Student: This site on a Methylobacterium DUF1496 domain-containing protein sets a greasy helical patch between an arginine and a glutamate. How does a nanobody cover the patch while accommodating both charges?

The target is: MRLALPLLAALTVAALSRPAGAETIVNERFGCHTQEVTDRLFKLVMAGEEEAFGQLLKVSLASGECRSWKLGEEVRLENRTMTYGCIALKDSQDRCYWTPLSAIEKAN

The starting nanobody is: EVQLVESGGGLVQPGRSLTLSCAASGFTLEERFTGWYRQAPGKQRELVAAIEGPSIHYADSVKGRFTISRDNAKNSIYLQMNSLRPEDTALYYCAAFHFILMIMYWGQGTQVTVSS

The predicted pose of the binder on its target:
């Protein structure tokens, strides 16, 4: 009697939760360890500030703060907001990179 | 060669509507950040509306009046502009951004003039 309820509860939690999810890059994007840096880069794109975007991204790629994602890369999703997901290469020990969710979600 | 071609601008009275169209060739809009920008005389260019993945963004000044949409089959984006005001007078540009090449592609612009 004691074993049935805990096992069922554990199974339902595991079935309902999304553990570090396996995802595939479906749109090429950039992502950064710091969500604010990713957000700043994205806002520069939205503002049409190409030079400022390129300068900030170049420095951030060189420092390892940011990376670019290629189509088909397999990633894990560790956490998310409504706009960004923190993703890393599936089998790596890397800290995740805050990346626009569109990298792993197709537009309608 | 990548091209963005806008159409649909013109002279309209306040309170009327216009639809702008932007057709892309040489690349697919679905994969890109795409949007409409405008520049009024003596002002800086500003974002009007954009599509990025599942997300749509609007400038505060146009929310509730303007609607951006994309037709992937026609490789085109549109801007439906309702309840036009004189302050909407500007040169409207279609734009798309290539995240890997870090290049913003711009159309040549279409003039919208809202005047009595």
């Amino acid at each position: 009697m004691r074993l049935a309820l805990p096992l069922l509860a554990a199974l339902t939690v595991a079935a309902l939760s999304r553990p570090a999810g396996a995802e595939t890059i479906v749109n090429e994007r950039f992502g950064c360890h710091t969500q604010e840096v990713t957000d700043r880069l994205f806002k520069l794109v939205m503002a049409g500030e190409e030079e400022a975007f390129g300068q900030l991204l170049k420095v951030s790629l060189a420092s390892g703060e940011c990376r670019s994602w290629k189509l088909g890369e397999e990633v894990r999703l560790e956490n998310r907001t409504m706009t960004y997901g923190c993703i890393a290469l599936k089998d790596s020990q890397d800290r995740c990179y805050w990346t626009p969710l569109s990298a792993i979600e197709k537009a309608n | 060669e990548v091209q963005l071609v806008e159409s649909g601008g013109g002279l309209v009275q306040p309170g009327r509507s216009l639809t702008l169209s932007c057709a892309a060739s040489g690349f697919t809009l679905e994969e890109r950040f795409t949007g409409w920008y405008r520049q009024a005389p003596g002002k800086q260019r500003e974002l009007v509306a954009a599509i990025e993945g599942p997300s749509i963004h609007y400038a505060d000044s146009v929310k509730g009046r303007f609607t951006i949409s994309r037709d992937n089959a026609k490789n085109s984006i549109y801007l439906q502009m309702n309840s036009l005001r004189p302050e909407d007078t500007a040169l409207y540009y279609c734009a798309a951004f290539h995240f890997i090449l870090m290049i913003m592609y711009w159309g040549q612009g279409t003039q919208v003039t809202v005047s009595s």

Tutor: The structures and binding changes here all come from a computational model that assesses predicted interfaces, with nothing measured. Numbering is sequential along each chain, not by an antibody scheme. Initially, binder Phe33, Tyr37 and Phe97 cover the patch around target Val45, Met46 and Phe53, while all three CDR loops meet target Arg29. Each round starts from the template, the best design so far.

Student: Binder Glu52, in CDR2, forms a salt bridge with target Arg29, hydrogen-bonds to Ser102 and rests against Phe42. Is predicted binding stronger or weaker with Glu52→Arg?

Tutor: Much weaker, with no reliable pose. Putting a positive charge beside target Arg29 probably causes repulsion.

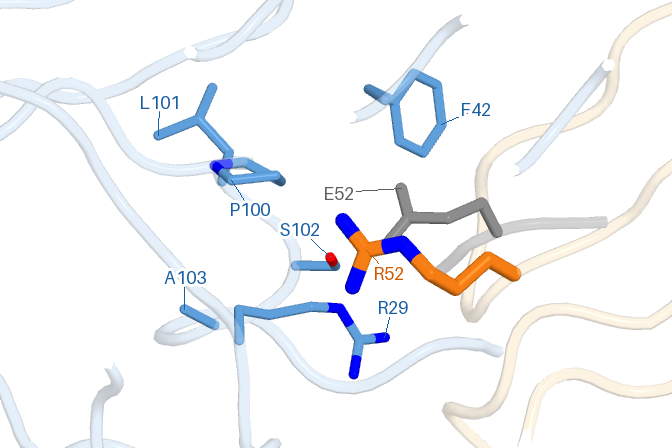
Glu52→Arg is overlaid on the template's pose, with the old side chain gray, the new one orange, and target residues including Arg29, Phe42 and Ser102 blue. In every panel, a dashed line is a polar contact in that particular model; the description keeps to bonds found in a majority of the models.

Student: Binder Phe33, in CDR1, lies against target Phe42, Val45 and Met46. With Phe33→Ser and Glu52→Arg together, would the binder hold on more firmly?

Tutor: No, far less firmly, the model predicts, and its placement is uncertain. Serine offers little hydrophobic cover, but Arg52 is damaging alone, so serine's share is unknown.

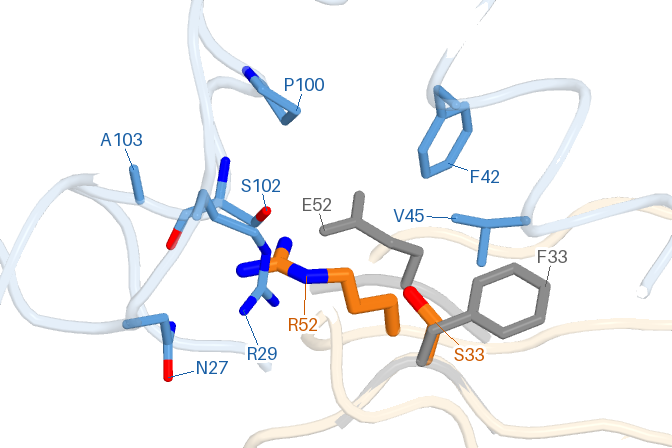
Phe33→Ser and Glu52→Arg are overlaid on the template's pose near target Arg29, Phe42, Val45 and Ser102.

Student: In CDR3, binder Phe99 contacts target Arg29 and Phe30. Does the Phe99→Leu variant bind less well than the template?

Tutor: No, about as well in the prediction, and the template stays. Leucine keeps both contacts and adds target Phe42, suggesting that the aromatic ring is dispensable.

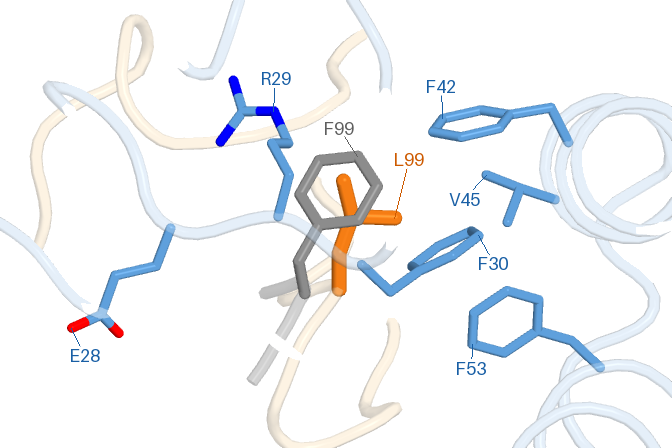
Phe99→Leu is shown with target Arg29, Phe30 and Phe42.

Student: Binder Gly53, in CDR2, only grazes target Arg29, Ser102 and Ala107. Does Gly53→Met favor binding or disfavor it?

Tutor: The model says it disfavors binding. Methionine settles against target Ala107, but the loop may need glycine's small size or backbone freedom more than that contact.

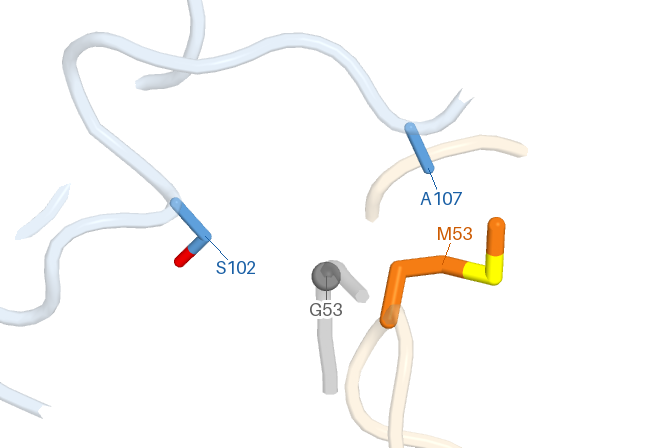
Gly53→Met is shown beside target Ser102 and Ala107.

Student: Back at binder Glu52, the partner of target Arg29, is binding stronger or weaker with Glu52→Phe?

Tutor: Much weaker, as computed, and no dependable pose emerges. A rigid ring may fit poorly here, and it cannot supply glutamate's polar bonds.

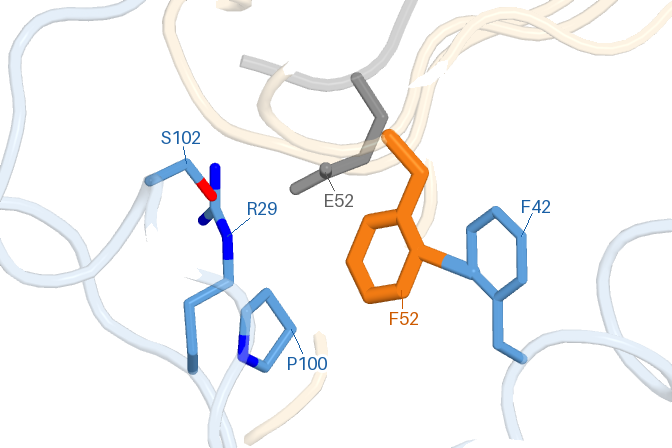
Glu52→Phe is shown with target Arg29, Phe42 and Ser102.

Student: Would a polar replacement, Gly53→Gln, give a firmer hold where the binder's glycine skims target Ser102 and Ala107?

Tutor: No, the predicted hold is looser. Glutamine contacts both residues, yet loses as methionine does, which suggests a problem of size or backbone shape more than polarity.

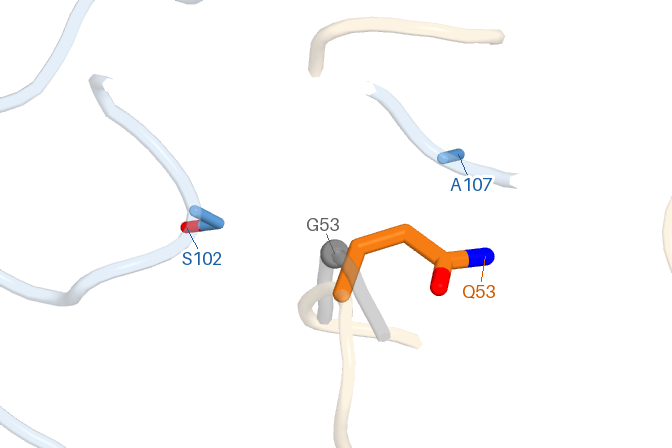
Gly53→Gln is shown beside target Ser102 and Ala107.

Student: Binder Glu30, in CDR1, just brushes target Ala107. Does the Glu30→Ser variant bind less well than the template?

Tutor: No, it is predicted to bind better, and becomes the template. Serine only brushes target Asn27 and Ala107, while binder Met102 gains a contact with target Lys58. The local contacts don't readily explain the gain.

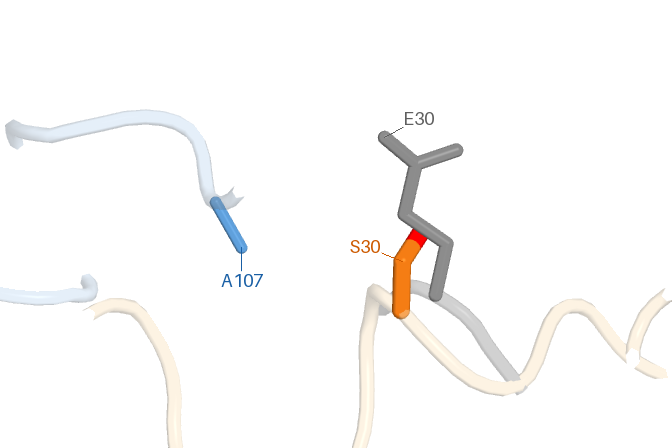
Glu30→Ser is shown near target Ala107.

Student: In CDR3, binder Phe99 rests on target Arg29 and Phe30, and binder Ile103 scarcely reaches target Glu50. Do Phe99→Met and Ile103→Lys together favor binding or disfavor it?

Tutor: They favor it in the model, and both join the template. Met99 keeps the ring's partners, Lys103 forms a salt bridge with target Glu50, and binder Pro54 meets target Glu105. The charge pairing may help, but neither replacement is tested alone.

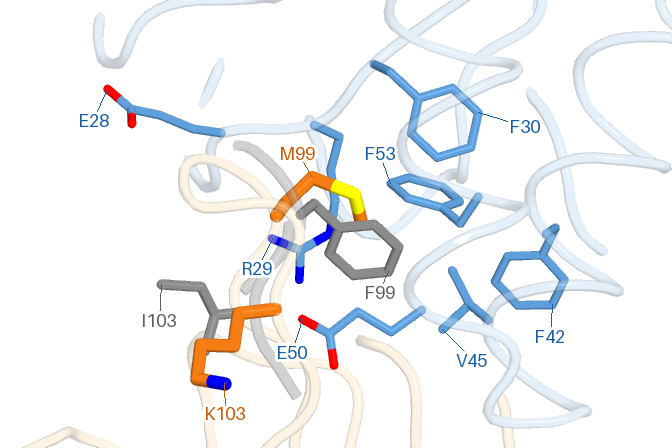
Phe99→Met and Ile103→Lys are shown with target Arg29, Phe30 and Glu50.

Student: Binder Phe97, in CDR3, covers target Val45 and Phe53, while binder Glu52 still pairs with target Arg29. Is binding stronger or weaker with Glu52→Leu plus Phe97→Val?

Tutor: Far weaker by prediction, with no trustworthy pose. Losing the charge, shrinking the hydrophobic cover, or both could be responsible.

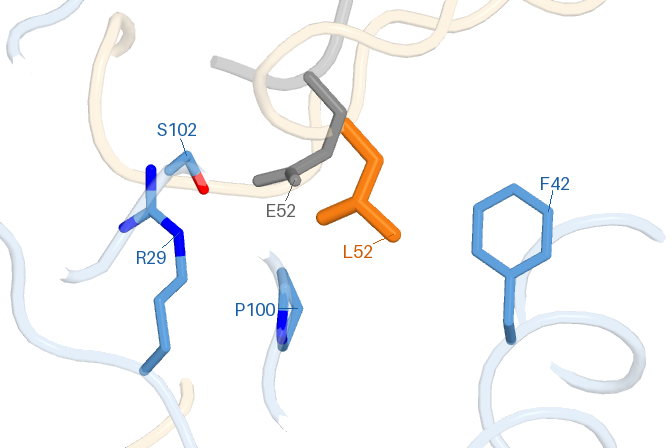
Glu52→Leu is shown with target Arg29, Phe42 and Ser102.

Student: Binder Glu31, in CDR1, hydrogen-bonds through its backbone to target Arg29. With Glu31→Tyr, would the binder hold on more firmly?

Tutor: No, the computed hold is much looser. The backbone bond survives and tyrosine meets target Asn27, but binder Phe33 loses target Phe42, and binder Met102 loses target Lys58. Accommodating the ring may disturb packing elsewhere.

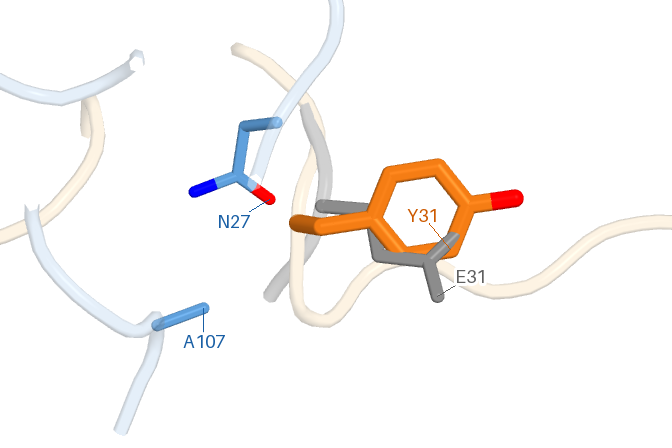
Glu31→Tyr is shown near target Asn27 and Ala107.

Student: Binder Phe33 sits on the patch of target Phe42, Val45 and Met46. Does the Phe33→Lys variant bind less well than the template?

Tutor: No, its predicted binding is better, so Lys33 is carried forward. It still lies along target Val45 and Met46, and adds a hydrogen bond to the Val45 backbone and a salt bridge with Glu50. Lysine probably suits this border because it has a greasy stem and a charged tip.

The pose also shifts. Binder Ser30 gains hydrogen bonds to target Asn27 and, through its backbone, Arg29. Binder Tyr37 gives up its bonds to the target backbone at Val45 and Met46, and its Met46 packing, and hydrogen-bonds to Glu50 instead.

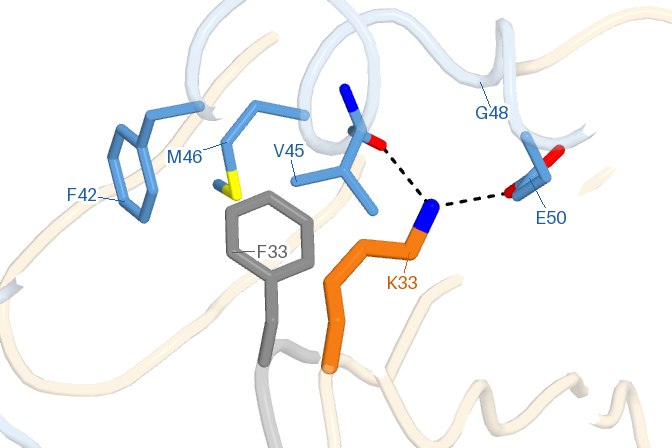
Phe33→Lys is shown with target Phe42, Val45, Met46 and Glu50.

Student: Binder Glu52 now touches target Met46 while bonding to Arg29 and Ser102, and binder Met99 contacts target Arg29, Phe30, Val45 and Phe53. Do Glu52→Arg and Met99→Leu favor binding or disfavor it?

Tutor: They strongly disfavor it in the model, leaving the pose unresolved. Arginine is the likelier cause given the earlier rounds, though Leu99 is not tested alone in this template.

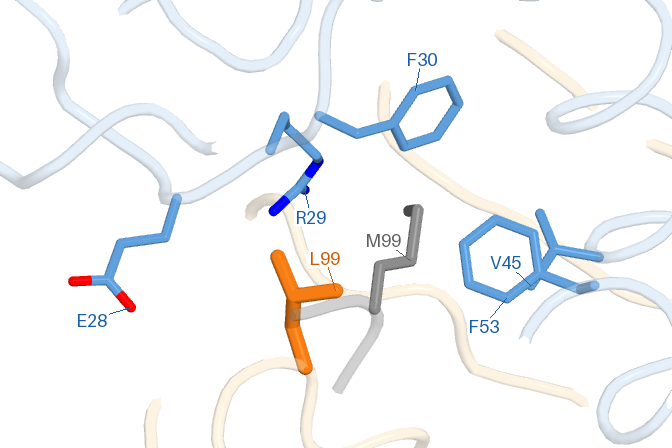
Met99→Leu is overlaid on the template's pose near target Arg29, Phe30, Val45 and Phe53.

Student: What about Glu52→Leu alone, at that same junction of target Arg29, Met46 and Ser102? Stronger or weaker?

Tutor: Neither; predicted binding is about equal, and the template keeps Glu52. Leucine retains only the Met46 contact, while binder Asn72 picks up target Asn108. Packing may offset the lost polar bonds, so the salt bridge seems dispensable here. This casts suspicion on the earlier Phe97→Val without settling it, since that template lacks Lys33.

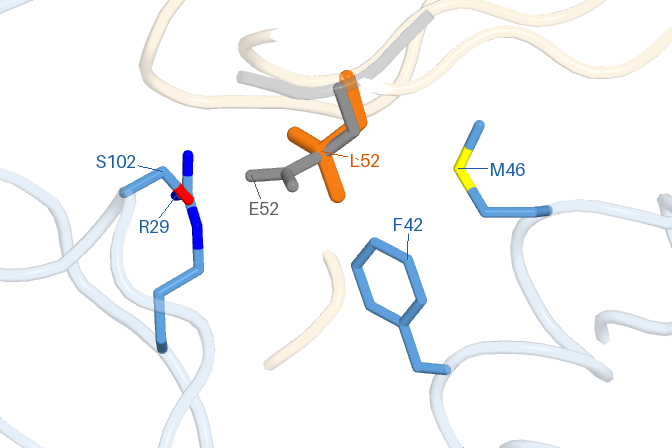
Glu52→Leu is shown with target Arg29, Phe42, Met46 and Ser102.

Student: Binder Arg32, in CDR1, makes glancing contact with target Arg29, while binder Met99 reaches target Arg29, Phe30, Val45 and Phe53. With Arg32→Gly and Met99→Val, does the variant bind less well?

Tutor: Yes, far less well by prediction, and it cannot be placed reliably. Glycine might loosen CDR1 and valine might be too short, but their effects can't be separated.

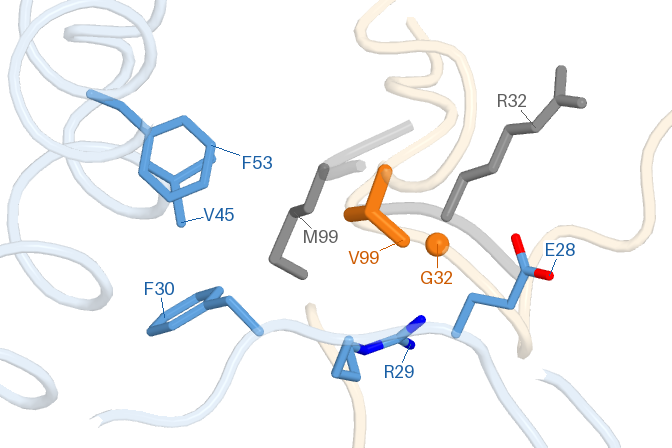
Arg32→Gly and Met99→Val are overlaid on the template's pose near target Arg29, Phe30, Val45 and Phe53.

Student: Where binder Glu52 bonds to target Arg29 and Ser102, does Glu52→Tyr favor binding or disfavor it?

Tutor: It is predicted to disfavor it heavily. Tyrosine hydrogen-bonds to target Arg29 and presses against it, Phe42 and Met46. However, binder Ser30, Met99 and Ile100 lose their links to target Asn27, Arg29 and Glu28, respectively. The ring may pry the binder away from that target loop.

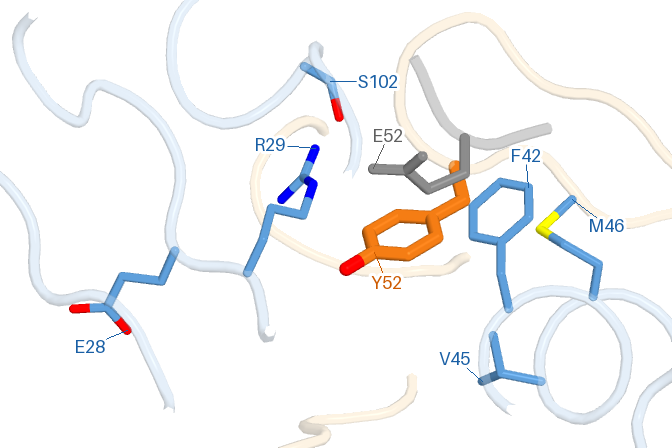
Glu52→Tyr is shown with target Glu28, Arg29, Phe42 and Met46.

Student: Glutamine is close in shape to binder Glu52. Facing the same target Arg29, Met46 and Ser102, would Glu52→Gln give a firmer hold?

Tutor: No, a much looser one is expected, with no convincing pose. Lost charge alone can't explain that, since leucine is tolerated. Perhaps glutamine offers neither glutamate's charge nor leucine's greasy surface.

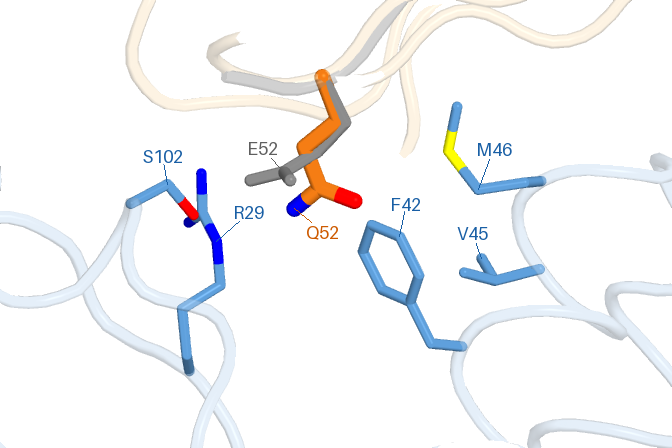
Glu52→Gln is overlaid on the template's pose near target Arg29, Met46 and Ser102.

Student: Which design ranks highest overall?

Tutor: The one carrying Glu30→Ser, Phe33→Lys, Phe99→Met and Ile103→Lys. It is predicted to bind far better than the start, and its interface is modelled with confidence.

Its sequence is: EVQLVESGGGLVQPGRSLTLSCAASGFTLSERKTGWYRQAPGKQRELVAAIEGPSIHYADSVKGRFTISRDNAKNSIYLQMNSLRPEDTALYYCAAFHMILMKMYWGQGTQVTVSS

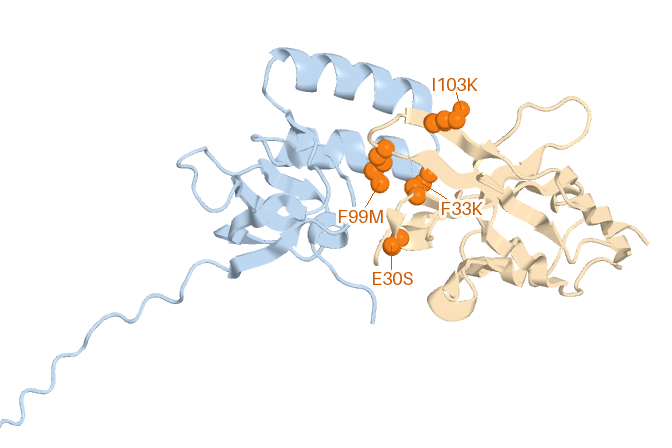
The whole complex shows the target in pale blue and the binder in pale orange, with side chains that differ from the start as orange spheres.

Student: So what does this target want from a binder?

Tutor: The predictions favor hydrophobic cover with polar partners at its edges. Binder Phe97 and Met99 cover target Val45 and Phe53, binder Ile100 lies along the target's Glu28 to Phe30 stretch, and binder Met102 reaches target Leu57 and Lys58. At binder position 33, lysine both covers the patch and pairs with target Glu50. Binder Lys103 is less certain, since its salt bridge is absent from the final interface.

Around target Arg29, the predictions favor a small polar serine at binder position 30, backbone hydrogen bonds from positions 30 and 31, and glutamate at 52, with leucine about equal in the Lys33 template. They argue against arginine, glutamine or aromatic rings at 52, long side chains at 53, and tyrosine at 31. An added contact is worth judging by what it displaces elsewhere.